Residue swaps in a nanobody against a DUF559 domain-containing protein

The target is a DUF559 domain-containing protein, possibly one domain of a longer chain.

Target sequence: MTTQVASNLHVPDWWLGSLPEWLVYRELARLGKRDGEHFTYQSPLMGGRIQRGGVIIDFLFYDPPDLAINVQGVYWHYGLGPEVIARDRIARAQLAGQGLTLIFIDEDDLMRNPRHYVEEALQYRDHSQMQE

Starting nanobody, with both chains numbered sequentially as shown: EVQLVESGGGLVQPGGSLRLSCAASGSIDYILTMAWYRQAPGKGRELVAGIYGSGRTGYADSVKGRFTISRDNAKNTLYLQMNSLRPEDTAVYYCAFLILDSAPSYTYDYWGQGTLVTVSS

This is the structural model for those sequences.
């Protein structure tokens, strides 16, 4: 029998997704959002993933309405960053045309202050590298 | 404080079935996720199956199609139905609950003591 007090950076040994995704999930729960009621979380271990406009969605919300949140990996400028940023900005614009606001949260921001960036995303504010 | 008690392990022949149970007791405000892990002798602990708050499930590739995770929220009990068992499924099986404590909103991971499953002729 083992009891462990979680911290901002602690990942339970058995979390079924990435560490940044755990931080979002935990903060949503702390803010009273419930998986299956207010949002749906898509884990890699679930097999299928939600796609809208060719974008895989990590967190799809019913409340707040018309919101999707994706966690973005740390970008490094060795030939892949600008192309990925351009592609995701196009996908964000496509989803906005369909009435779905896609908010990105950068992994390193989540590692530093997960509460803040999740709260901002729930208010439709995007602080990621996807902002121009 | 939460305590998890596993049961249902035992010796079974290849191709057989077992059903594991994990009952939680104590004061539980909100369960975030539940999972089964296993640890074979000389190996690290590995995820077997998990279930999210929504009821959505996930499985390790090695057990897909053979194992089914389920829960009874009214009884705070987690189950693992294991079918078509193979010798490589031999391990100590652990349940784990991730719980949100409403005051002061900390999360805790609780683990059971483990139950041994042996698949052998």
């Amino acid at each position: 029998m083992t009891t462990q007090v979680a911290s901002n950076l602690h990942v339970p040994d058995w979390w079924l997704g990435s560490l940044p995704e755990w931080l979002v999930y935990r903060e949503l729960a702390r803010l009273g959002k419930r998986d299956g009621e207010h949002f749906t979380y898509q884990s890699p271990l679930m097999g299928g993933r939600i796609q809208r406009g060719g974008v895989i969605i990590d967190f799809l919300f019913y409340d707040p309405p018309d919101l999707a949140i994706n966690v973005q990996g740390v970008y490094w400028h060795y030939g892949l960053g600008p192309e990925v940023i351009a592609r995701d900005r196009i996908a964000r614009a496509q989803l906005a045309g369909q009435g779905l606001t896609l908010i990105f949260i950068d992994e390193d921001d989540l590692m530093r202050n997960p509460r803040h960036y999740v709260e901002e995303a729930l208010q439709y504010r995007d602080h990621s590298q996807m902002q121009e | 404080e939460v305590q998890l008690v596993e049961s249902g392990g035992g010796l079974v022949q290849p191709g057989g079935s077992l059903r594991l149970s994990c009952a939680a007791s104590g004061s539980i405000d909100y369960i975030l996720t539940m999972a089964w892990y296993r640890q074979a002798p000389g190996k690290g602990r590995e995820l077997v199956a998990g279930i999210y708050g929504s009821g959505r499930t996930g499985y390790a590739d090695s057990v897909k199609g053979r194992f089914t995770i389920s829960r009874d929220n009214a009884k705070n009990t987690l189950y693992l139905q294991m079918n078509s068992l193979r010798p490589e499924d031999t391990a100590v099986y652990y349940c784990a609950f991730l719980i949100l404590d409403s005051a002061p909103s900390y999360t805790y991971d609780y683990w059971g003591q483990g139950t041994l499953v042996t698949v052998s002729s």

Every structure below, and every judgement that a swap helps, hurts or changes little, is a computed estimate and not a laboratory measurement.

Trial 1. The starting design is the first parent sequence, and it takes Tyr30→Gly/Leu32→Asp/Ser54→Arg. The trio is expected to hurt binding, so none of it is kept. In the parent sequence, Tyr30 and Leu32 in CDR1 lie against target Arg34 and target Trp22 and Tyr25, while Ser54 in CDR2 pairs backbone to backbone with target Asp35. The variant settles into no reliable pose. One likely factor is Asp32, which puts a charge where a greasy side chain met two aromatic rings.

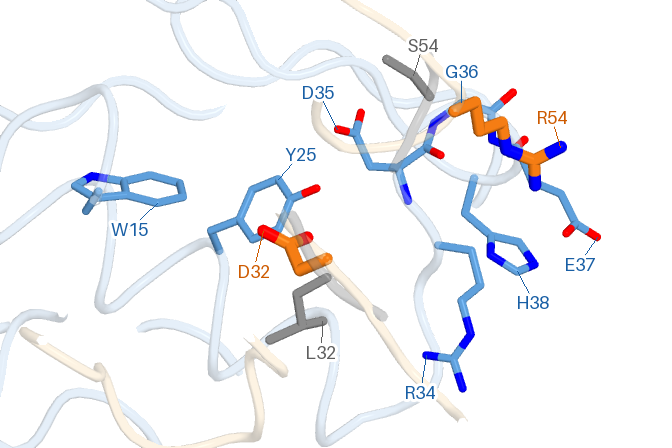
Close-up of Ser54→Arg and Leu32→Asp laid onto the earlier pose, with old side chains gray, new ones orange and target residues, including Tyr25, Arg34 and Asp35, blue. Dashes in these pictures mark polar contacts in a single prediction; a bond that most other predictions lack is treated as absent in the text.

Trial 2. Thr33→Ile/Arg56→Asn/Thr57→Ala is tried next. Binding is expected to improve with this set, and all three swaps are carried forward. Thr33 in CDR1 touches target Trp14; Ile33 touches both Trp14 and Trp15. In CDR2, Arg56 gives up its contacts with target Thr40 and Gln42, and Asn56 hydrogen-bonds to the backbone of Tyr41 while still meeting Met46. Residue 57 only grazes Met46 either way. The larger, greasier Ile33 probably suits the tryptophans, though the three swaps are not separated.

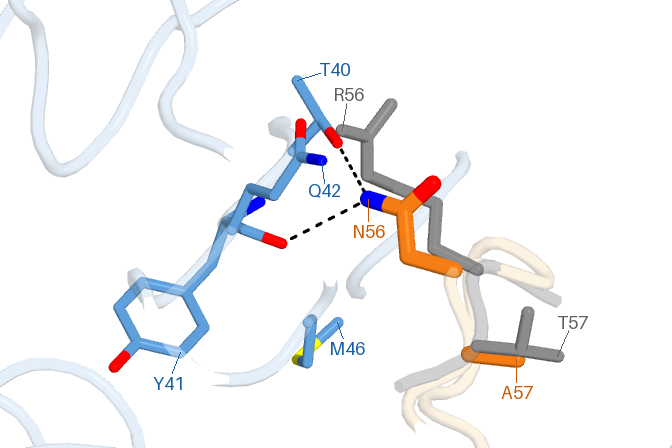
Close-up of Arg56→Asn and Thr57→Ala, with target Thr40, Tyr41, Gln42 and Met46.

Trial 3. A single swap, Ser105→Gly, is made in CDR3. It is expected to help, and Gly105 joins the parent sequence. The backbone hydrogen bond from residue 105 to target Arg30 is present before and after, so the serine side chain seems dispensable here. Elsewhere Asn56 loses its contact with Met46. The contacts do not show where the gain comes from.

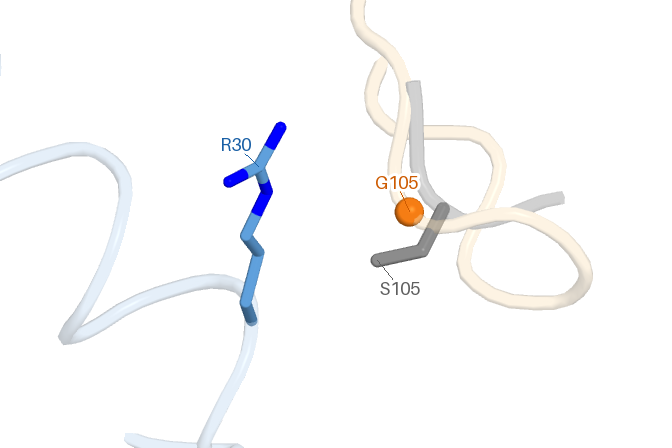
Close-up of Ser105→Gly beside target Arg30.

Trial 4. This trial combines Tyr30→Trp/Asn56→Lys/Asp109→Gly. Together the swaps are expected to hurt badly, and the parent sequence stands. There, Tyr30 lies on target Ala29 and Arg34 and hydrogen-bonds to the backbone of Asp35, Asn56 bonds to Thr40 and the backbone of Tyr41, and Asp109 in CDR3 bonds to His10. No dependable pose replaces these. Gly109 has no side chain with which to keep the His10 bond, which may contribute, but the swaps cannot be ranked.

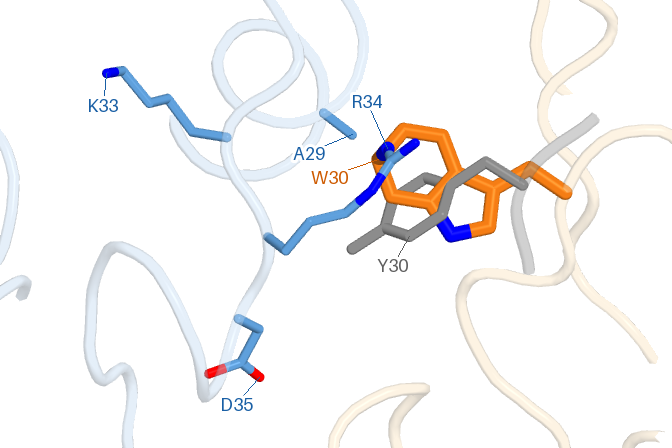
Close-up of Tyr30→Trp, with target Ala29, Lys33, Arg34 and Asp35.

Trial 5. Leu32→Tyr/Tyr52→Ile/Ser54→Gln goes into the parent sequence. A large loss is expected, and the set is dropped. Before the change, Leu32 meets target Trp22 and Tyr25, Tyr52 in CDR2 spans Trp15, Tyr25, Tyr41 and Met46, and Ser54 rests on Asp35. Afterwards the complex cannot be placed with confidence. The bulkier Tyr32 may fit poorly, but nothing here isolates it from the other two.

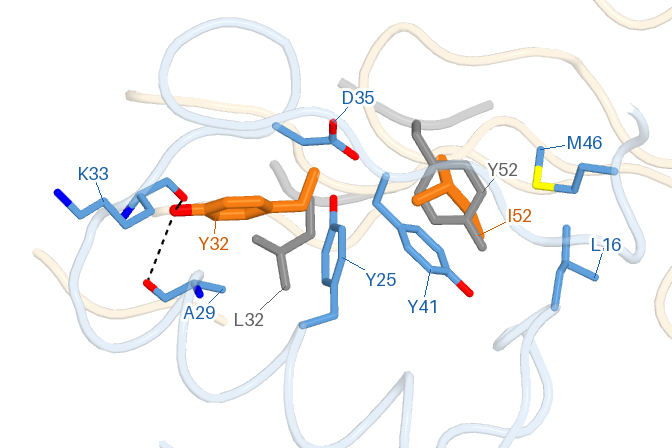
Close-up of Tyr52→Ile and Leu32→Tyr, with target residues including Leu16, Tyr25, Tyr41 and Met46.

Trial 6. Four swaps arrive at once: Asn56→Tyr/Ala57→Thr/Leu98→Val/Asp109→Glu. The combination is expected to hurt severely and is not kept. In the parent sequence Asn56 hydrogen-bonds to target Thr40 and the Tyr41 backbone, Leu98 in CDR3 sits against Pro12, Trp14 and Trp22, and Asp109 bonds to His10. The model finds no trustworthy arrangement for the variant. Glu109 keeps the negative charge, so charge alone does not explain the loss; a change in size at several positions might.

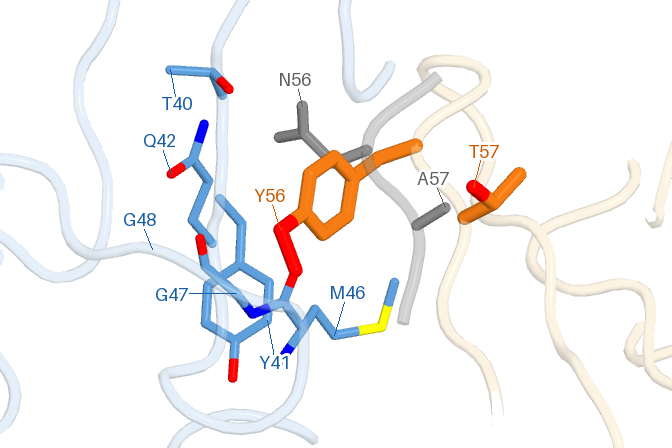
Close-up of Asn56→Tyr and Ala57→Thr, with target residues including Thr40, Tyr41, Gln42 and Met46.

Trial 7. Here the parent sequence receives Tyr52→Ile/Gly58→Asn/Leu98→His/Tyr106→Gln. The group is expected to help, and all four swaps carry forward. Ile52 keeps only Tyr25 of the four target residues Tyr52 met. Asn58, however, touches Leu16 and hydrogen-bonds to the backbone of Leu45, where Gly58 merely brushed Met46. His98 holds the same three residues as Leu98, and Gln106 has no lasting contact. Leu32 also gains target Arg26 and Ala29. The polar side chain of Asn58 is a plausible contributor.

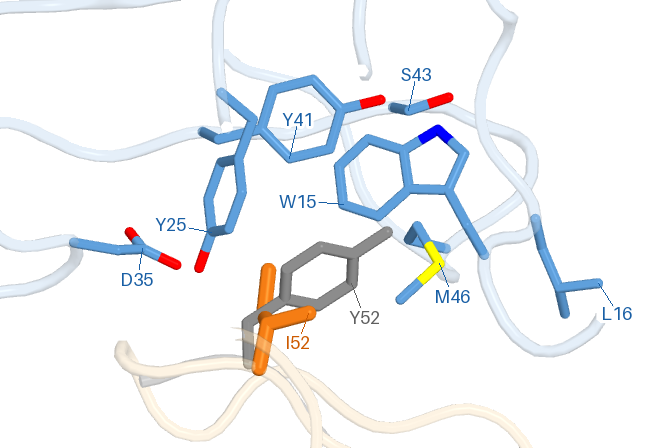
Close-up of Tyr52→Ile, with target residues including Trp15, Tyr25, Tyr41 and Met46.

Trial 8. Pro104→Leu is tested alone in CDR3. It is expected to make little difference, so Pro104 stays. Neither side chain holds a steady contact with the target. Small shifts occur elsewhere: Tyr37, Ala96 and His98 lose target Trp14, while Ile52 gains it and Leu32 gains a backbone hydrogen bond to Tyr25. A position that faces no partner plausibly tolerates the change.

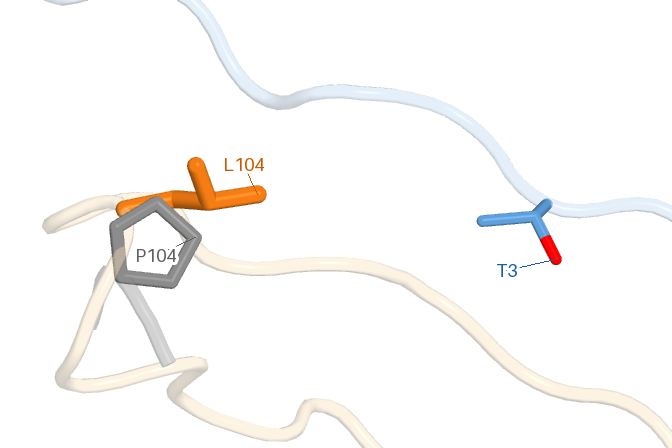
Close-up of Pro104→Leu near target Thr3.

Trial 9. The swaps are Tyr30→Arg/Leu32→Val/Ile52→Val. They are expected to hurt greatly, and the parent sequence is unchanged. Arg30 comes close to target Arg34, where Tyr30 had lain against Ala29 and Arg34. Val32 keeps Tyr25 but leaves Trp22, Arg26 and Ala29, and Val52 trades Tyr25 for Met46. The whole pose moves. Repulsion between two positive charges is a reasonable partial explanation.

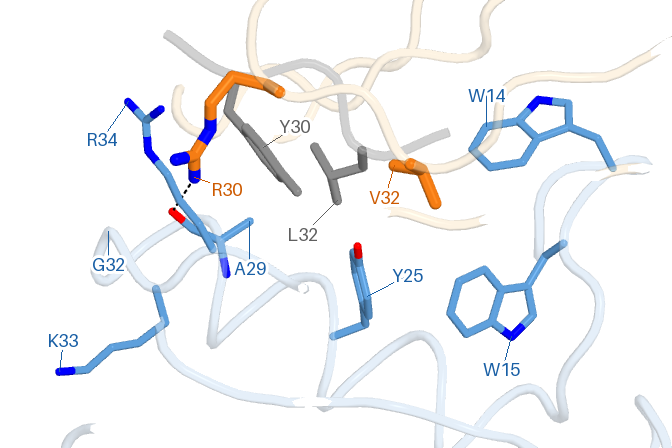
Close-up of Leu32→Val and Tyr30→Arg, with target residues including Trp14, Tyr25, Ala29 and Arg34.

Trial 10. Tyr30→Ile/Ala35→Tyr/Gly53→Lys/Asn58→Met is introduced as a set. Much weaker binding is predicted, which rules the set out. Of the residues replaced, Tyr30 touches target Ala29 and Arg34, Ala35 touches Trp14, and Asn58 touches Leu16 and bonds to the Leu45 backbone; Gly53 only skims Tyr25 and Asp35. The variant gives no clear pose. Met58 cannot offer the amide of Asn58, one possible cost among four changes.

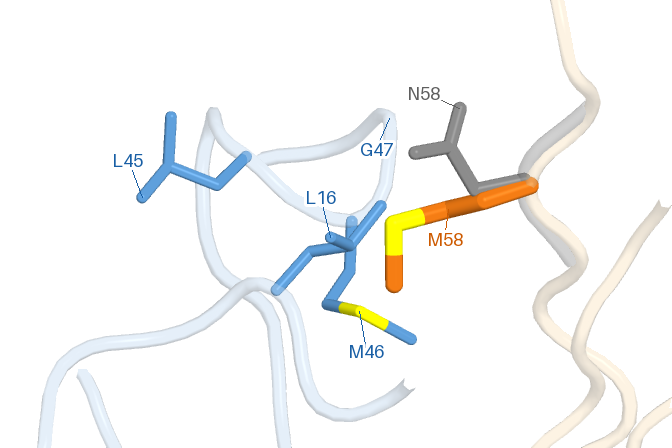
Close-up of Asn58→Met laid onto the earlier pose, with target Leu16, Leu45, Met46 and Gly47.

Trial 11. CDR1 alone is altered, by Asp29→Ser/Leu32→Tyr/Ala35→Tyr. The result is expected to hurt heavily, so the parent sequence remains. In it, Asp29 forms a salt bridge with target Arg34, Leu32 meets Trp22, Tyr25, Arg26 and Ala29, and small Ala35 sits on Trp14. No firm pose survives. Ser29 is uncharged and cannot make the salt bridge, which probably accounts for some of the loss.

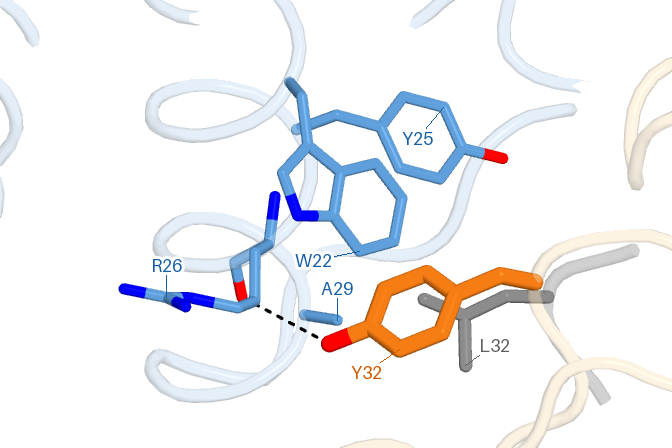
Close-up of Leu32→Tyr, with target Trp22, Tyr25, Arg26 and Ala29.

Trial 12. Ile33→Asp/His98→Val/Gln106→Tyr follows. This combination is expected to hurt, and it goes no further. Asp33 hydrogen-bonds to target Trp14 and still touches it, but loses Trp15 and Trp22. Val98 keeps all three partners of His98, and Tyr106 only grazes Ala6 and Asn8. The likeliest weakness is a charged Asp33 in a greasy, aromatic setting, though the trial does not isolate it.

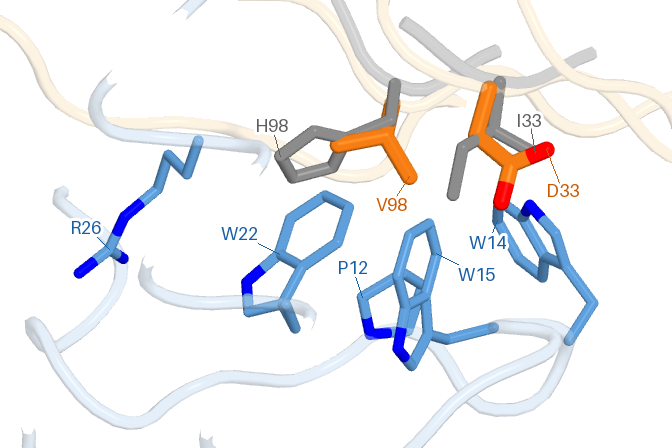
Close-up of His98→Val and Ile33→Asp, with target residues including Pro12, Trp14, Trp15 and Trp22.

Trial 13. Leu32→Val is made on its own. It is expected to hurt, and Leu32 is retained. Val32 still meets target Trp22 and Tyr25 but no longer reaches Arg26 or Ala29, which fits its smaller side chain. Tyr37, Ala96 and His98 also lose Trp14, but the same losses accompany the neutral swap in trial 8, so they explain little.

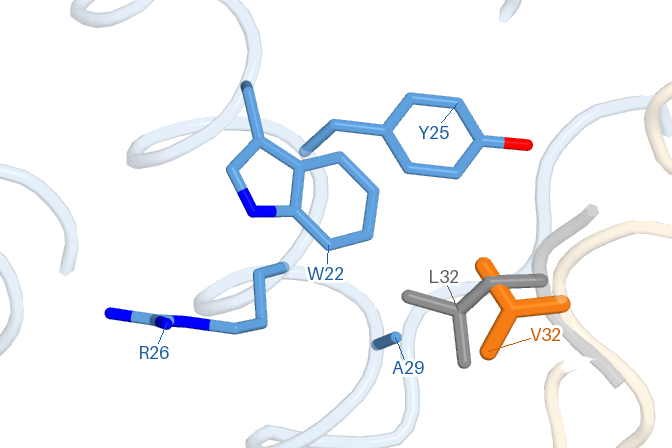
Close-up of Leu32→Val, with target Trp22, Tyr25, Arg26 and Ala29.

Trial 14. The parent sequence is given Leu32→Tyr/Ile33→Arg/Asn58→Gly/Gly105→Pro. A severe loss is expected, and all four are set aside. The swaps replace Leu32 and Ile33, which cover target Trp22, Tyr25, Trp14 and Trp15 between them, along with Asn58 on Leu16 and Leu45, and Gly105 near Arg30. The predicted complex has no stable arrangement to read. Arg33 brings charge to a mostly aromatic patch, a probable but unisolated cause.

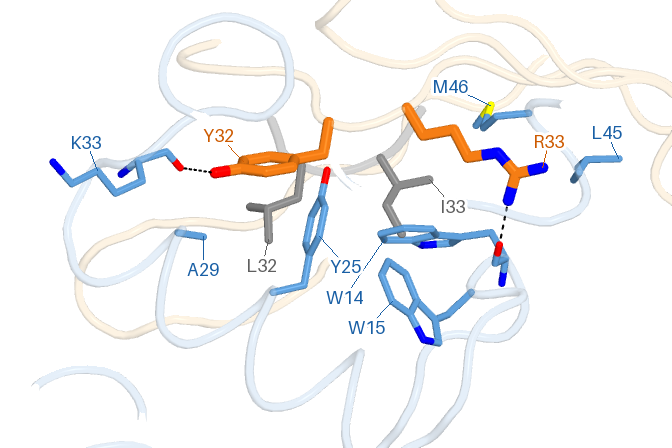
Close-up of Leu32→Tyr and Ile33→Arg, with target residues including Trp14, Trp15, Tyr25 and Ala29.

Trial 15. Next comes Ile52→Leu/Asp101→Ser/Ala103→Gly. The trio is expected to help, and it enters the parent sequence. Leu52 exchanges target Tyr25 for Trp15, Tyr41 and Met46, a greasy group that should suit it. Residues 101 and 103 have no steady contact before or after. Asp109 regains its hydrogen bond to His10, and Leu32 gains a backbone one to Tyr25. Leu52 is the most visible change, but its share is unproven.

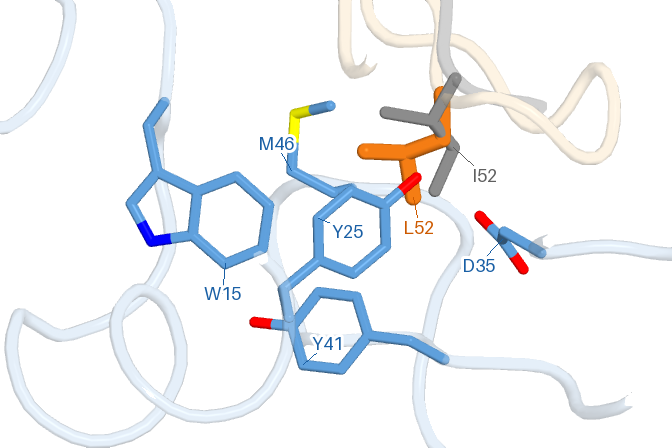
Close-up of Ile52→Leu, with target residues including Trp15, Tyr25, Tyr41 and Met46.

Trial 16. His98→Leu is tried singly. It is expected to hurt badly, and His98 stays. Both side chains touch target Pro12 and Trp22, so the local contacts do not explain the result. Farther away, Asp29 loses its salt bridge with Arg34, and Leu32 loses Trp22 and its backbone bond to Tyr25. Those losses agree with the outcome, but why this swap brings them is unclear.

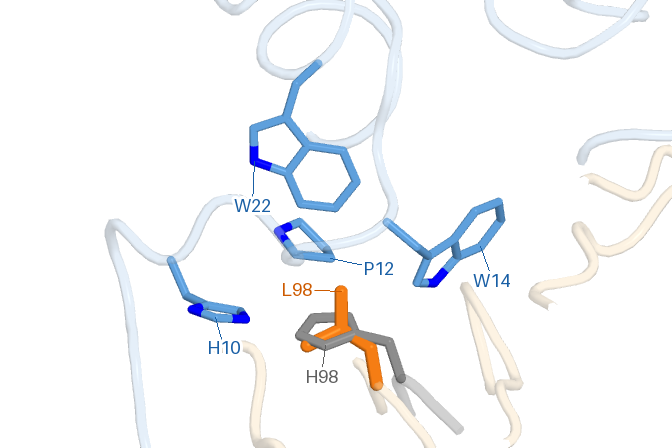
Close-up of His98→Leu, with target His10, Pro12, Trp14 and Trp22.

The best design is the one reached in trial 15, predicted to bind far better than the starting nanobody.

Final sequence: EVQLVESGGGLVQPGGSLRLSCAASGSIDYILIMAWYRQAPGKGRELVAGILGSGNANYADSVKGRFTISRDNAKNTLYLQMNSLRPEDTAVYYCAFHILSSGPGQTYDYWGQGTLVTVSS

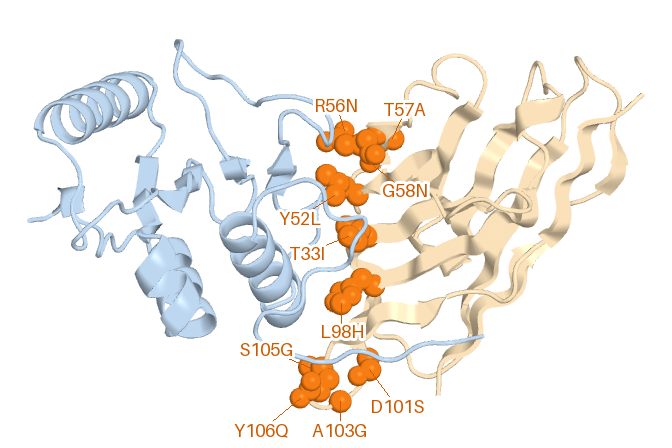
The whole final complex, with the target pale blue, the binder pale orange and the side chains that differ from the start shown as orange spheres.

What this target wants from a binder

The predictions favor a greasy CDR1 centre. Leu32 against target Trp22, Tyr25, Arg26 and Ala29 is the best supported choice, since shortening it to Val hurts even alone. Ile33 suits the tryptophans at 14 and 15, and Asp or Arg there appears only in losing sets. Beside them, the predictions favor Tyr30 and Asp29 near target Arg34, and a small Ala35 on Trp14.

In CDR2, they favor Leu52 over Trp15, Tyr41 and Met46, with Ser54 by Asp35 and the modest polar side chains Asn56 and Asn58 near the strand and loop beyond. In CDR3, they favor His98, Gly105 and Asp109. Only the first two are supported by single swaps, and His98 only in the later background.

What to avoid is charge among the tryptophans, positive charge beside Arg34, and extra bulk at positions 32 and 35. Most of these warnings come from combined swaps, so they are leads to test one at a time.